# Substitutions in an antibody Fv against a bacterial HicB family protein

Target, a bacterial HicB family protein: MFAQKRKRKMKKDKTIFASIELERNDDGYLASIPGIQGAFAEGDTVEEAIFNCVDVVKMIMQFRKERNEILGFNEFVFTKNSRLTFSLPVGIS

Starting Fv, with heavy (HC) and light (LC) chains each numbered sequentially: VH: QVQLVQSGAEVKKPGASVKVSCKAFGYTFTNYYIHWVRQAPGQGLEWVGWIDPEDGETNYAQKFQGRVTMTRDTSISTAYMELSRLRSDDTAVYYCARARRVGMGAKIWGQGTMVTVSS VL: DIQMTQSPSSVSASVGDRVTIACRASESVSYKVNWYQQRPGKAPQLLIYALKIRASGVPSRFSGSGSGTDFTLTINSLQPEDFATYYCQQNTSDSSTFGGGTKLEIK

Co-folded model of the target and the binder:
């Protein structure tokens, strides 16, 4: 049925800041967050590797939350006046 | 082409030792962990341990502590697994496998080396 | 040591079917679960790691899910090349344990 994937109502979603390291592998790309154990993933494209790594971080965060552990990241909440600028590598073929 | 090529089949008697080699091609040998996994005939997979070829650090499954030694020779891009005091239940195909990080699982596998231990 | 129990030990299915394979850990392993495919006479091939991340080149019909101690590999729209044995693995820096395997056979 209807999942939490899309909402018309504004939710108080939290965002974390994570520094992602990206490197070329012989069969794709590896993304990781230095200093966070287990925070790495591969992808066939730059974007896929980054988003897979984001998925792994979400699982780590959920695991730590379930055990009442420190999440290990600074949190941020977007408001209507918030702006964030960042550089994202994009694969073009 | 990235690949791992293992040494040939071995037949050993109980109490002997075996040393299986795993030669790496097509990539920087020291950048990837090497896992060793075995499979007895008709049975499942069993992890033996890993080695980091960069510094030689190892970690062995508890079942094999004291009987297994993993080494490498970076000058010829080769990893080794030596299993001592062999028993008939050590009969298995022994695989080497490459992983970028210990926790990522292994994408590139050698062809396997059959080790038969029989009296 | 963490034990991984797979079920069923074998399953018969037809091309186009949806197949689900279960794996249960003896204690919580969270997201540190991998899945492998092994065809007869061949080395295993990595399908899924970190619970649900497909390895490079793995078709999207393969998906992983689960939490805590209960994990599932799902194959949607089974293809002829998918008839193989599947293994789950818990994988930490200190230890690794495979499940007993699930043989997927053509019906």
């Amino acid at each position: 049925m209807f999942a939490q994937k899309r909402k018309r109502k504004m939710k108080k979603d939290k965002t974390i800041f994570a520094s992602i390291e990206l490197e070329r592998n012989d069969d794709g790309y590896l993304a990781s967050i230095p200093g966070i154990q287990g925070a790495f993933a591969e992808g066939d494209t730059v974007e896929e590797a980054i988003f897979n790594c984001v998925d792994v971080v979400k699982m780590i965060m959920q695991f730590r939350k379930e055990r009442n552990e420190i999440l290990g990241f600074n949190e941020f909440v977007f408001t209507k006046n918030s702006r964030l600028t960042f550089s994202l590598p994009v694969g073009i073929s | 082409q990235v690949q791992l090529v293992q040494s040939g089949a071995e037949v050993k008697k109980p109490g002997a030792s075996v040393k299986v080699s795993c030669k790496a091609f097509g990539y920087t040998f020291t950048n990837y962990y090497i896992h060793w996994v075995r499979q007895a005939p008709g049975q499942g997979l069993e992890w033996v341990g890993w080695i980091d070829p960069e510094d030689g650090e190892t970690n062995y499954a508890q079942k094999f502590q004291g009987r297994v030694t993993m080494t490498r020779d970076t000058s010829i891009s080769t990893a080794y697994m030596e299993l001592s005091r062999l028993r008939s239940d050590d009969t298995a195909v022994y695989y080497c496998a490459r992983a970028r990080r210990v926790g990522m699982g292994a994408k590139i596998w050698g062809q396997g080396t059959m080790v038969t231990v029989s009296s | 040591d963490i034990q991984m129990t797979q079920s069923p030990s074998s399953v018969s299915a037809s091309v186009g079917d949806r197949v689900t394979i279960a794996c249960r850990a003896s204690e919580s392993v969270s997201y540190k679960v991998n899945w492998y495919q092994q065809r007869p006479g061949k080395a295993p091939q990595l399908l899924i790691y970190a619970l649900k991340i497909r390895a490079s080149g793995v078709p999207s019909r393969f998906s992983g899910s689960g939490s805590g101690t209960d994990f599932t590999l799902t194959i949607n729209s089974l293809q002829p090349e998918d008839f193989a044995t599947y293994y789950c693995q818990q994988n930490t820096s200190d230890s690794s344990t495979f499940g007993g395997g699930t043989k997927l056979e053509i019906k």

All structures and binding outcomes here are computational predictions, and none has been measured.

1. LC K52R+I53L scores above the starting design and becomes the incumbent. In CDR-L2, lysine only rests against target D55 and M59, whereas arginine forms a salt bridge with D55 and keeps M59. Leucine stays on target N52 but gives up V56. The new charge pair is the likeliest benefit, though the two substitutions are not tested separately.

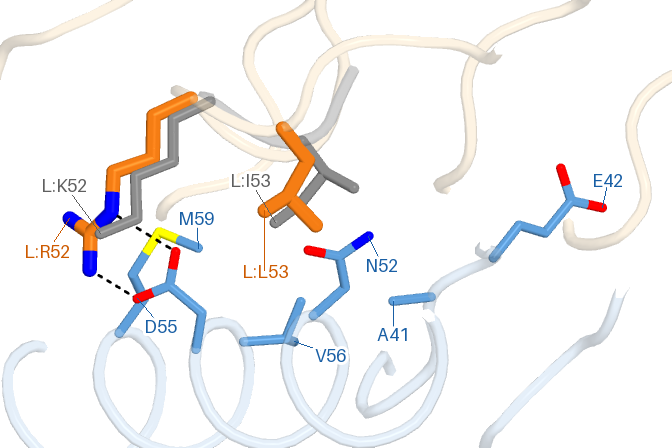
LC K52R+I53L near target N52, D55, V56 and M59, with old side chains gray, new ones orange and target residues blue. In every panel, a dashed line is a polar contact in that particular model; the text goes by what most predictions agree on, which may be fewer bonds.

2. HC R100Q + LC Y31R scores far below the incumbent. HC R100 pairs with target E23, while LC Y31 lies against target V56, M59 and I60. The variant cannot be placed reliably, but removing a salt bridge and bringing a charge onto a hydrophobic patch could both hurt.

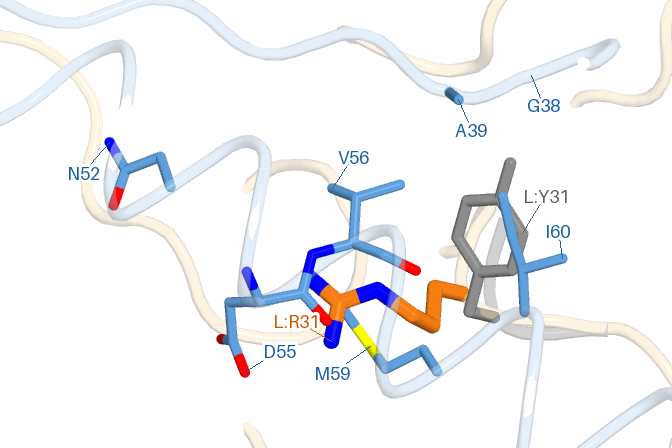
LC Y31R laid onto the incumbent's pose, beside target G38, V56, M59 and I60.

3. With HC M104R + LC Y49H, the modelled interaction gets much weaker, and no dependable pose emerges. The methionine covers target L30, F40, A41 and E42, a largely nonpolar surface that may not tolerate arginine. Histidine may also be too short to keep the framework tyrosine's hydrogen bond to the target E42 backbone.

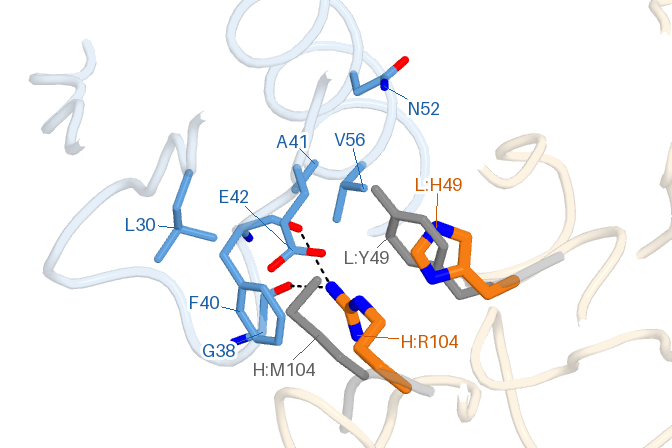
HC M104R + LC Y49H with target L30, F40, A41 and E42.

4. HC R101W + LC Y31M+S56Y falls far below the incumbent. The original residues touch target F40, hydrogen-bond to the G38 backbone and hydrogen-bond to D44, respectively. Two bulky new rings could crowd the interface, and methionine lacks tyrosine's hydroxyl, but the pose is too uncertain to assign blame.

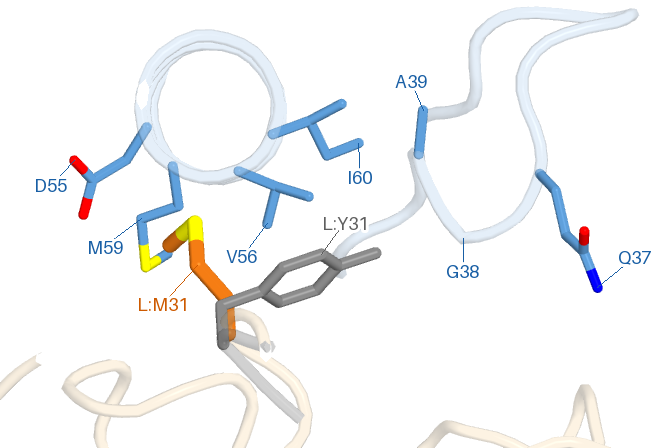
LC Y31M overlaid on the incumbent's pose, near target G38, V56, M59 and I60.

5. HC R98N+K107T greatly weakens the modelled interaction. In CDR-H3, R98 forms a salt bridge with target D26, and K107 with target D27 and E42. The shorter, neutral replacements give no trustworthy pose, suggesting that this acidic patch needs positive charge opposite it.

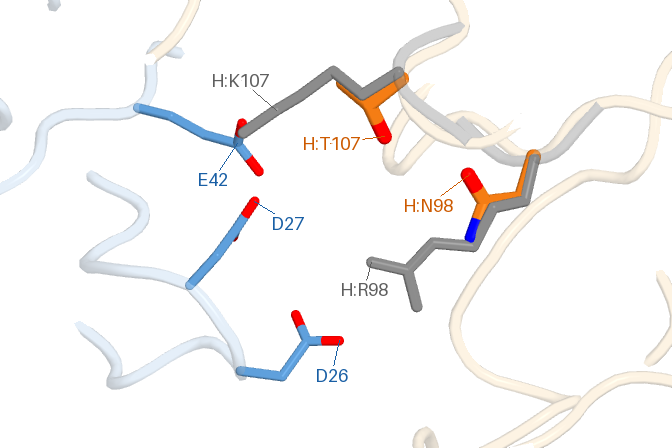
HC R98N+K107T laid onto the incumbent's pose, with target D26, D27 and E42.

6. HC R101Y + LC S56G scores about level with the incumbent, which stays. Tyrosine keeps the arginine's contact with target F40 and adds L30. Glycine gives up the hydrogen bond to target D44, and HC Y32 loses its bond to target D26. Either these changes matter little or they cancel.

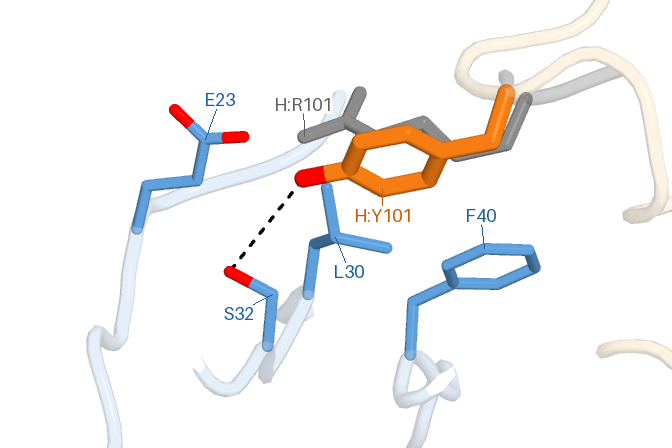
HC R101Y beside target E23, L30, S32 and F40.

7. HC Y32L+K107L scores far below the incumbent. Leucine can reproduce neither the CDR-H1 tyrosine's hydrogen bond to target D26 nor the lysine's salt bridges to D27 and E42, and the Fv finds no convincing placement. As in step 5, losing HC K107 is a plausible cause, but it never changes alone.

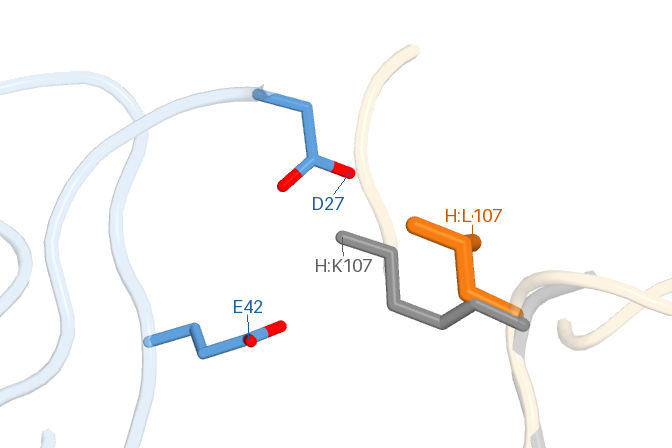
HC K107L overlaid on the incumbent's pose, with target D27 and E42.

8. LC R52F makes the modelled interaction much weaker, leaving the pose unresolved. Phenylalanine might suit target M59, but it cannot pair with D55. This single substitution shows that the position matters to the prediction and supports a role for the salt bridge, although the ring's shape could also be at fault.

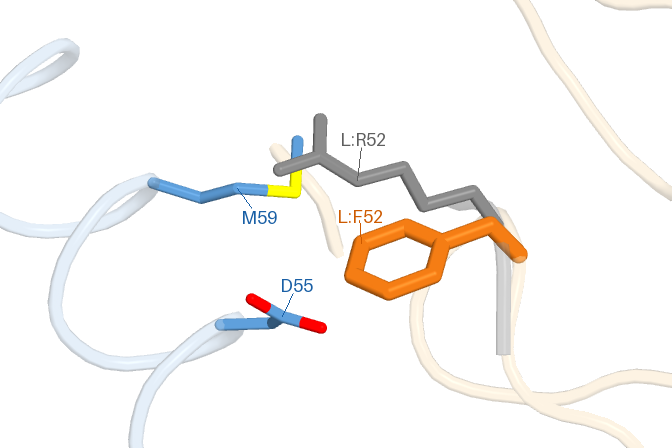
LC R52F with target D55 and M59.

9. LC Y31H scores above the incumbent and is carried forward. Like tyrosine, this CDR-L1 histidine hydrogen-bonds to the target G38 backbone and sits against G38, V56, M59 and I60. The smaller ring may fit more comfortably, but the unchanged contacts do not explain the gain.

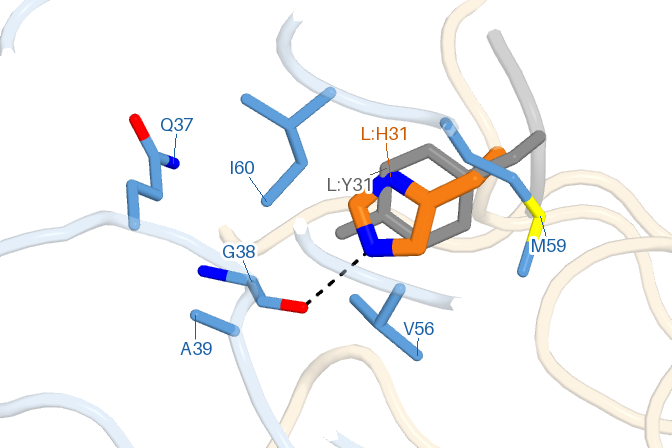
LC Y31H among target G38, V56, M59 and I60.

10. With HC R98E + LC S30Y+H31N, the modelled interaction gets weaker. Tyrosine keeps serine's contact with target F63 and adds hydrogen bonds to R67 and E69. However, glutamate forfeits the salt bridge to target D26, and asparagine retains only M59 of the histidine's partners. Those losses seem to outweigh the new contacts.

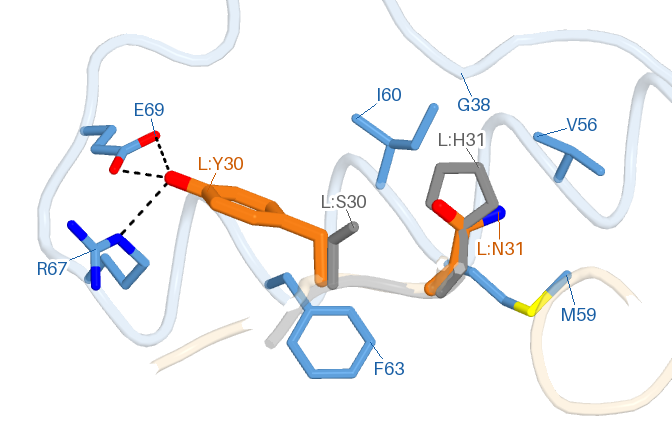
LC S30Y+H31N near target G38, M59, F63, R67 and E69.

11. HC Y32R+R101Y scores below the incumbent. Arginine at HC 32 only grazes target N25 and D26, losing the hydrogen bond. Tyrosine at HC 101 gains target L30 but drops the salt bridge to E23 that arginine makes in this incumbent. R101Y was tolerated in step 6, which points toward Y32R, though the backgrounds differ.

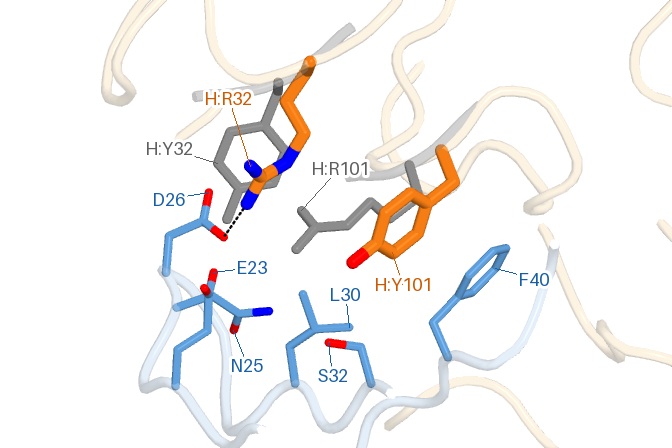
HC Y32R+R101Y with target E23, N25, D26, L30 and F40.

12. HC M104L + LC S30W strengthens the modelled interaction, and both substitutions are kept. Where serine touches only target F63, tryptophan spreads along the helix over I60, F63, R64 and R67. Leucine holds target F40 and E42 but releases L30 and A41. The broad indole surface is the more obvious source of the gain, though leucine may contribute.

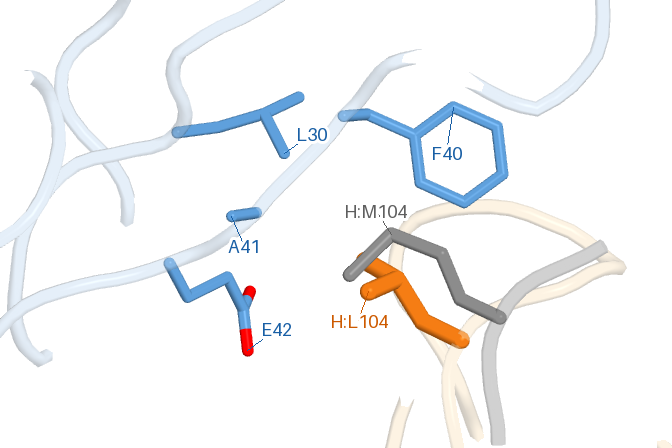
HC M104L against target L30, F40, A41 and E42.

13. HC G103Q + LC K32L+T92Y scores above the incumbent and replaces it. All three positions start with little or no target contact. Glutamine now lies against target Q37 and F40, leucine meets G38, and the CDR-L3 tyrosine brushes Q37. Filling the space around this target loop apparently outweighs losses elsewhere, including the salt bridge from HC R98 to target D26.

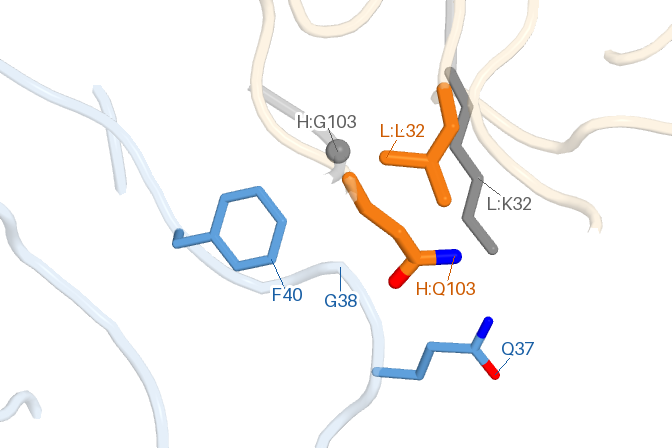
HC G103Q + LC K32L around target Q37, G38 and F40.

14. HC R101N + LC Y49V lands far below the incumbent. Asparagine keeps target F40 but not L30, while valine loses the hydrogen bond to the E42 backbone and makes no lasting contact. HC Q103 also leaves target Q37, and HC K107 loses its salt bridge to target D27, so the shorter side chains may unsettle their neighbors.

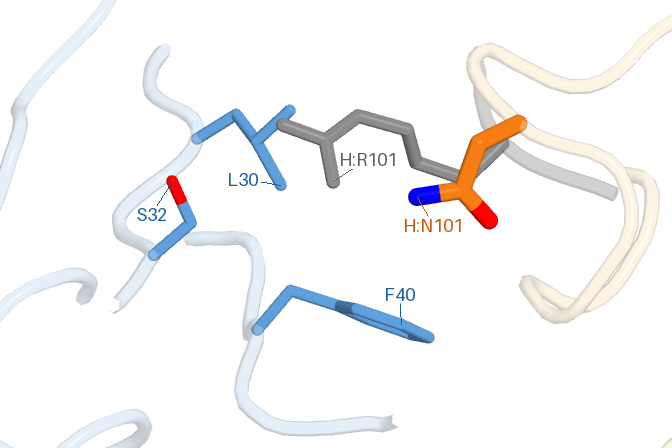
HC R101N beside target L30, S32 and F40.

15. HC L104V weakens the modelled interaction. Valine still touches target F40 but no longer reaches E42, and contacts gained by the LC do not compensate. Since both residues are hydrophobic, the cost probably comes from valine's shorter, beta-branched shape.

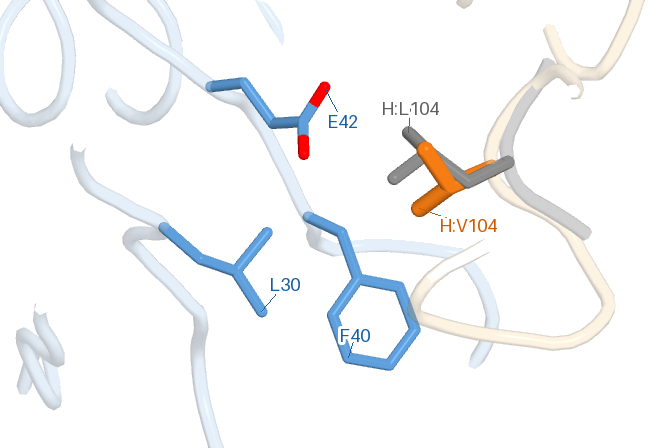
HC L104V with target L30, F40 and E42.

16. LC Y49W+L53V scores far below the incumbent. Tryptophan rests on target A41 and N52 but loses the hydrogen bond to the E42 backbone, and valine keeps N52 while dropping D55. Several HC contacts rearrange too. Together with steps 3 and 14, this suggests that the LC Y49 hydroxyl matters, although each replacement comes with a second substitution.

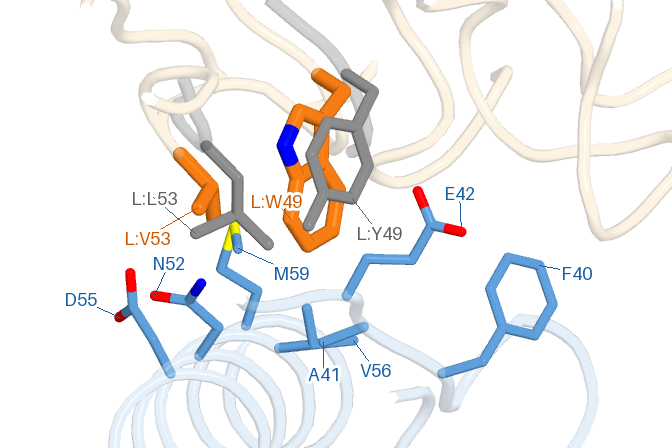
LC Y49W+L53V near target A41, E42, N52 and D55.

The best design is the incumbent from step 13, carrying HC G103Q+M104L and LC S30W+Y31H+K32L+K52R+I53L+T92Y. It scores far above the start, and its interface is predicted with confidence.

Its sequence: VH: QVQLVQSGAEVKKPGASVKVSCKAFGYTFTNYYIHWVRQAPGQGLEWVGWIDPEDGETNYAQKFQGRVTMTRDTSISTAYMELSRLRSDDTAVYYCARARRVQLGAKIWGQGTMVTVSS VL: DIQMTQSPSSVSASVGDRVTIACRASESVWHLVNWYQQRPGKAPQLLIYALRLRASGVPSRFSGSGSGTDFTLTINSLQPEDFATYYCQQNYSDSSTFGGGTKLEIK

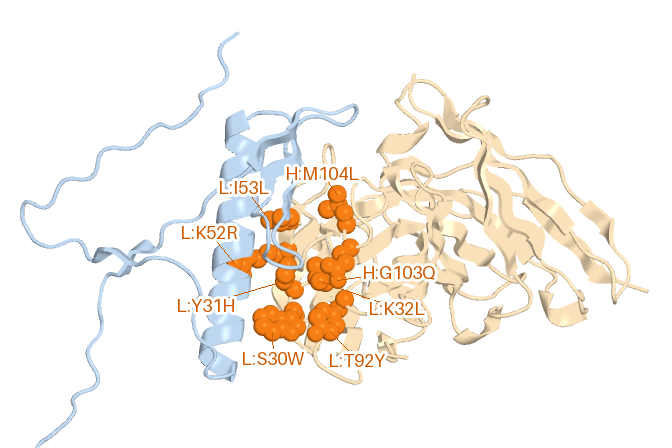
The whole final complex, with the target pale blue, the binder pale orange and side chains that differ from the start as orange spheres.

Against this target, the predictions favor positive charge opposite the acidic residues: HC R98 and K107 at target D27, HC K107 also at E42, HC R100 at E23, and LC R52 at D55. Along the target helix, they favor histidine at LC 31, which covers V56, M59 and I60 while bonding to the nearby G38 backbone, and a broad aromatic at LC 30 over F63, R64 and R67. Around target Q37, G38 and F40, the preferred combination has glutamine at HC 103, leucine at LC 32 and a hydrophobic side chain with leucine's reach at HC 104. Framework LC Y49 is best kept for its modelled bond to the target E42 backbone.

The predictions disfavor stripping the basic residues from those charge pairs, putting arginine on the hydrophobic patches, and shortening HC 104. The preferences at LC 31, LC 52 and HC 104 are backed by single substitutions, while the rest are inferred from combinations.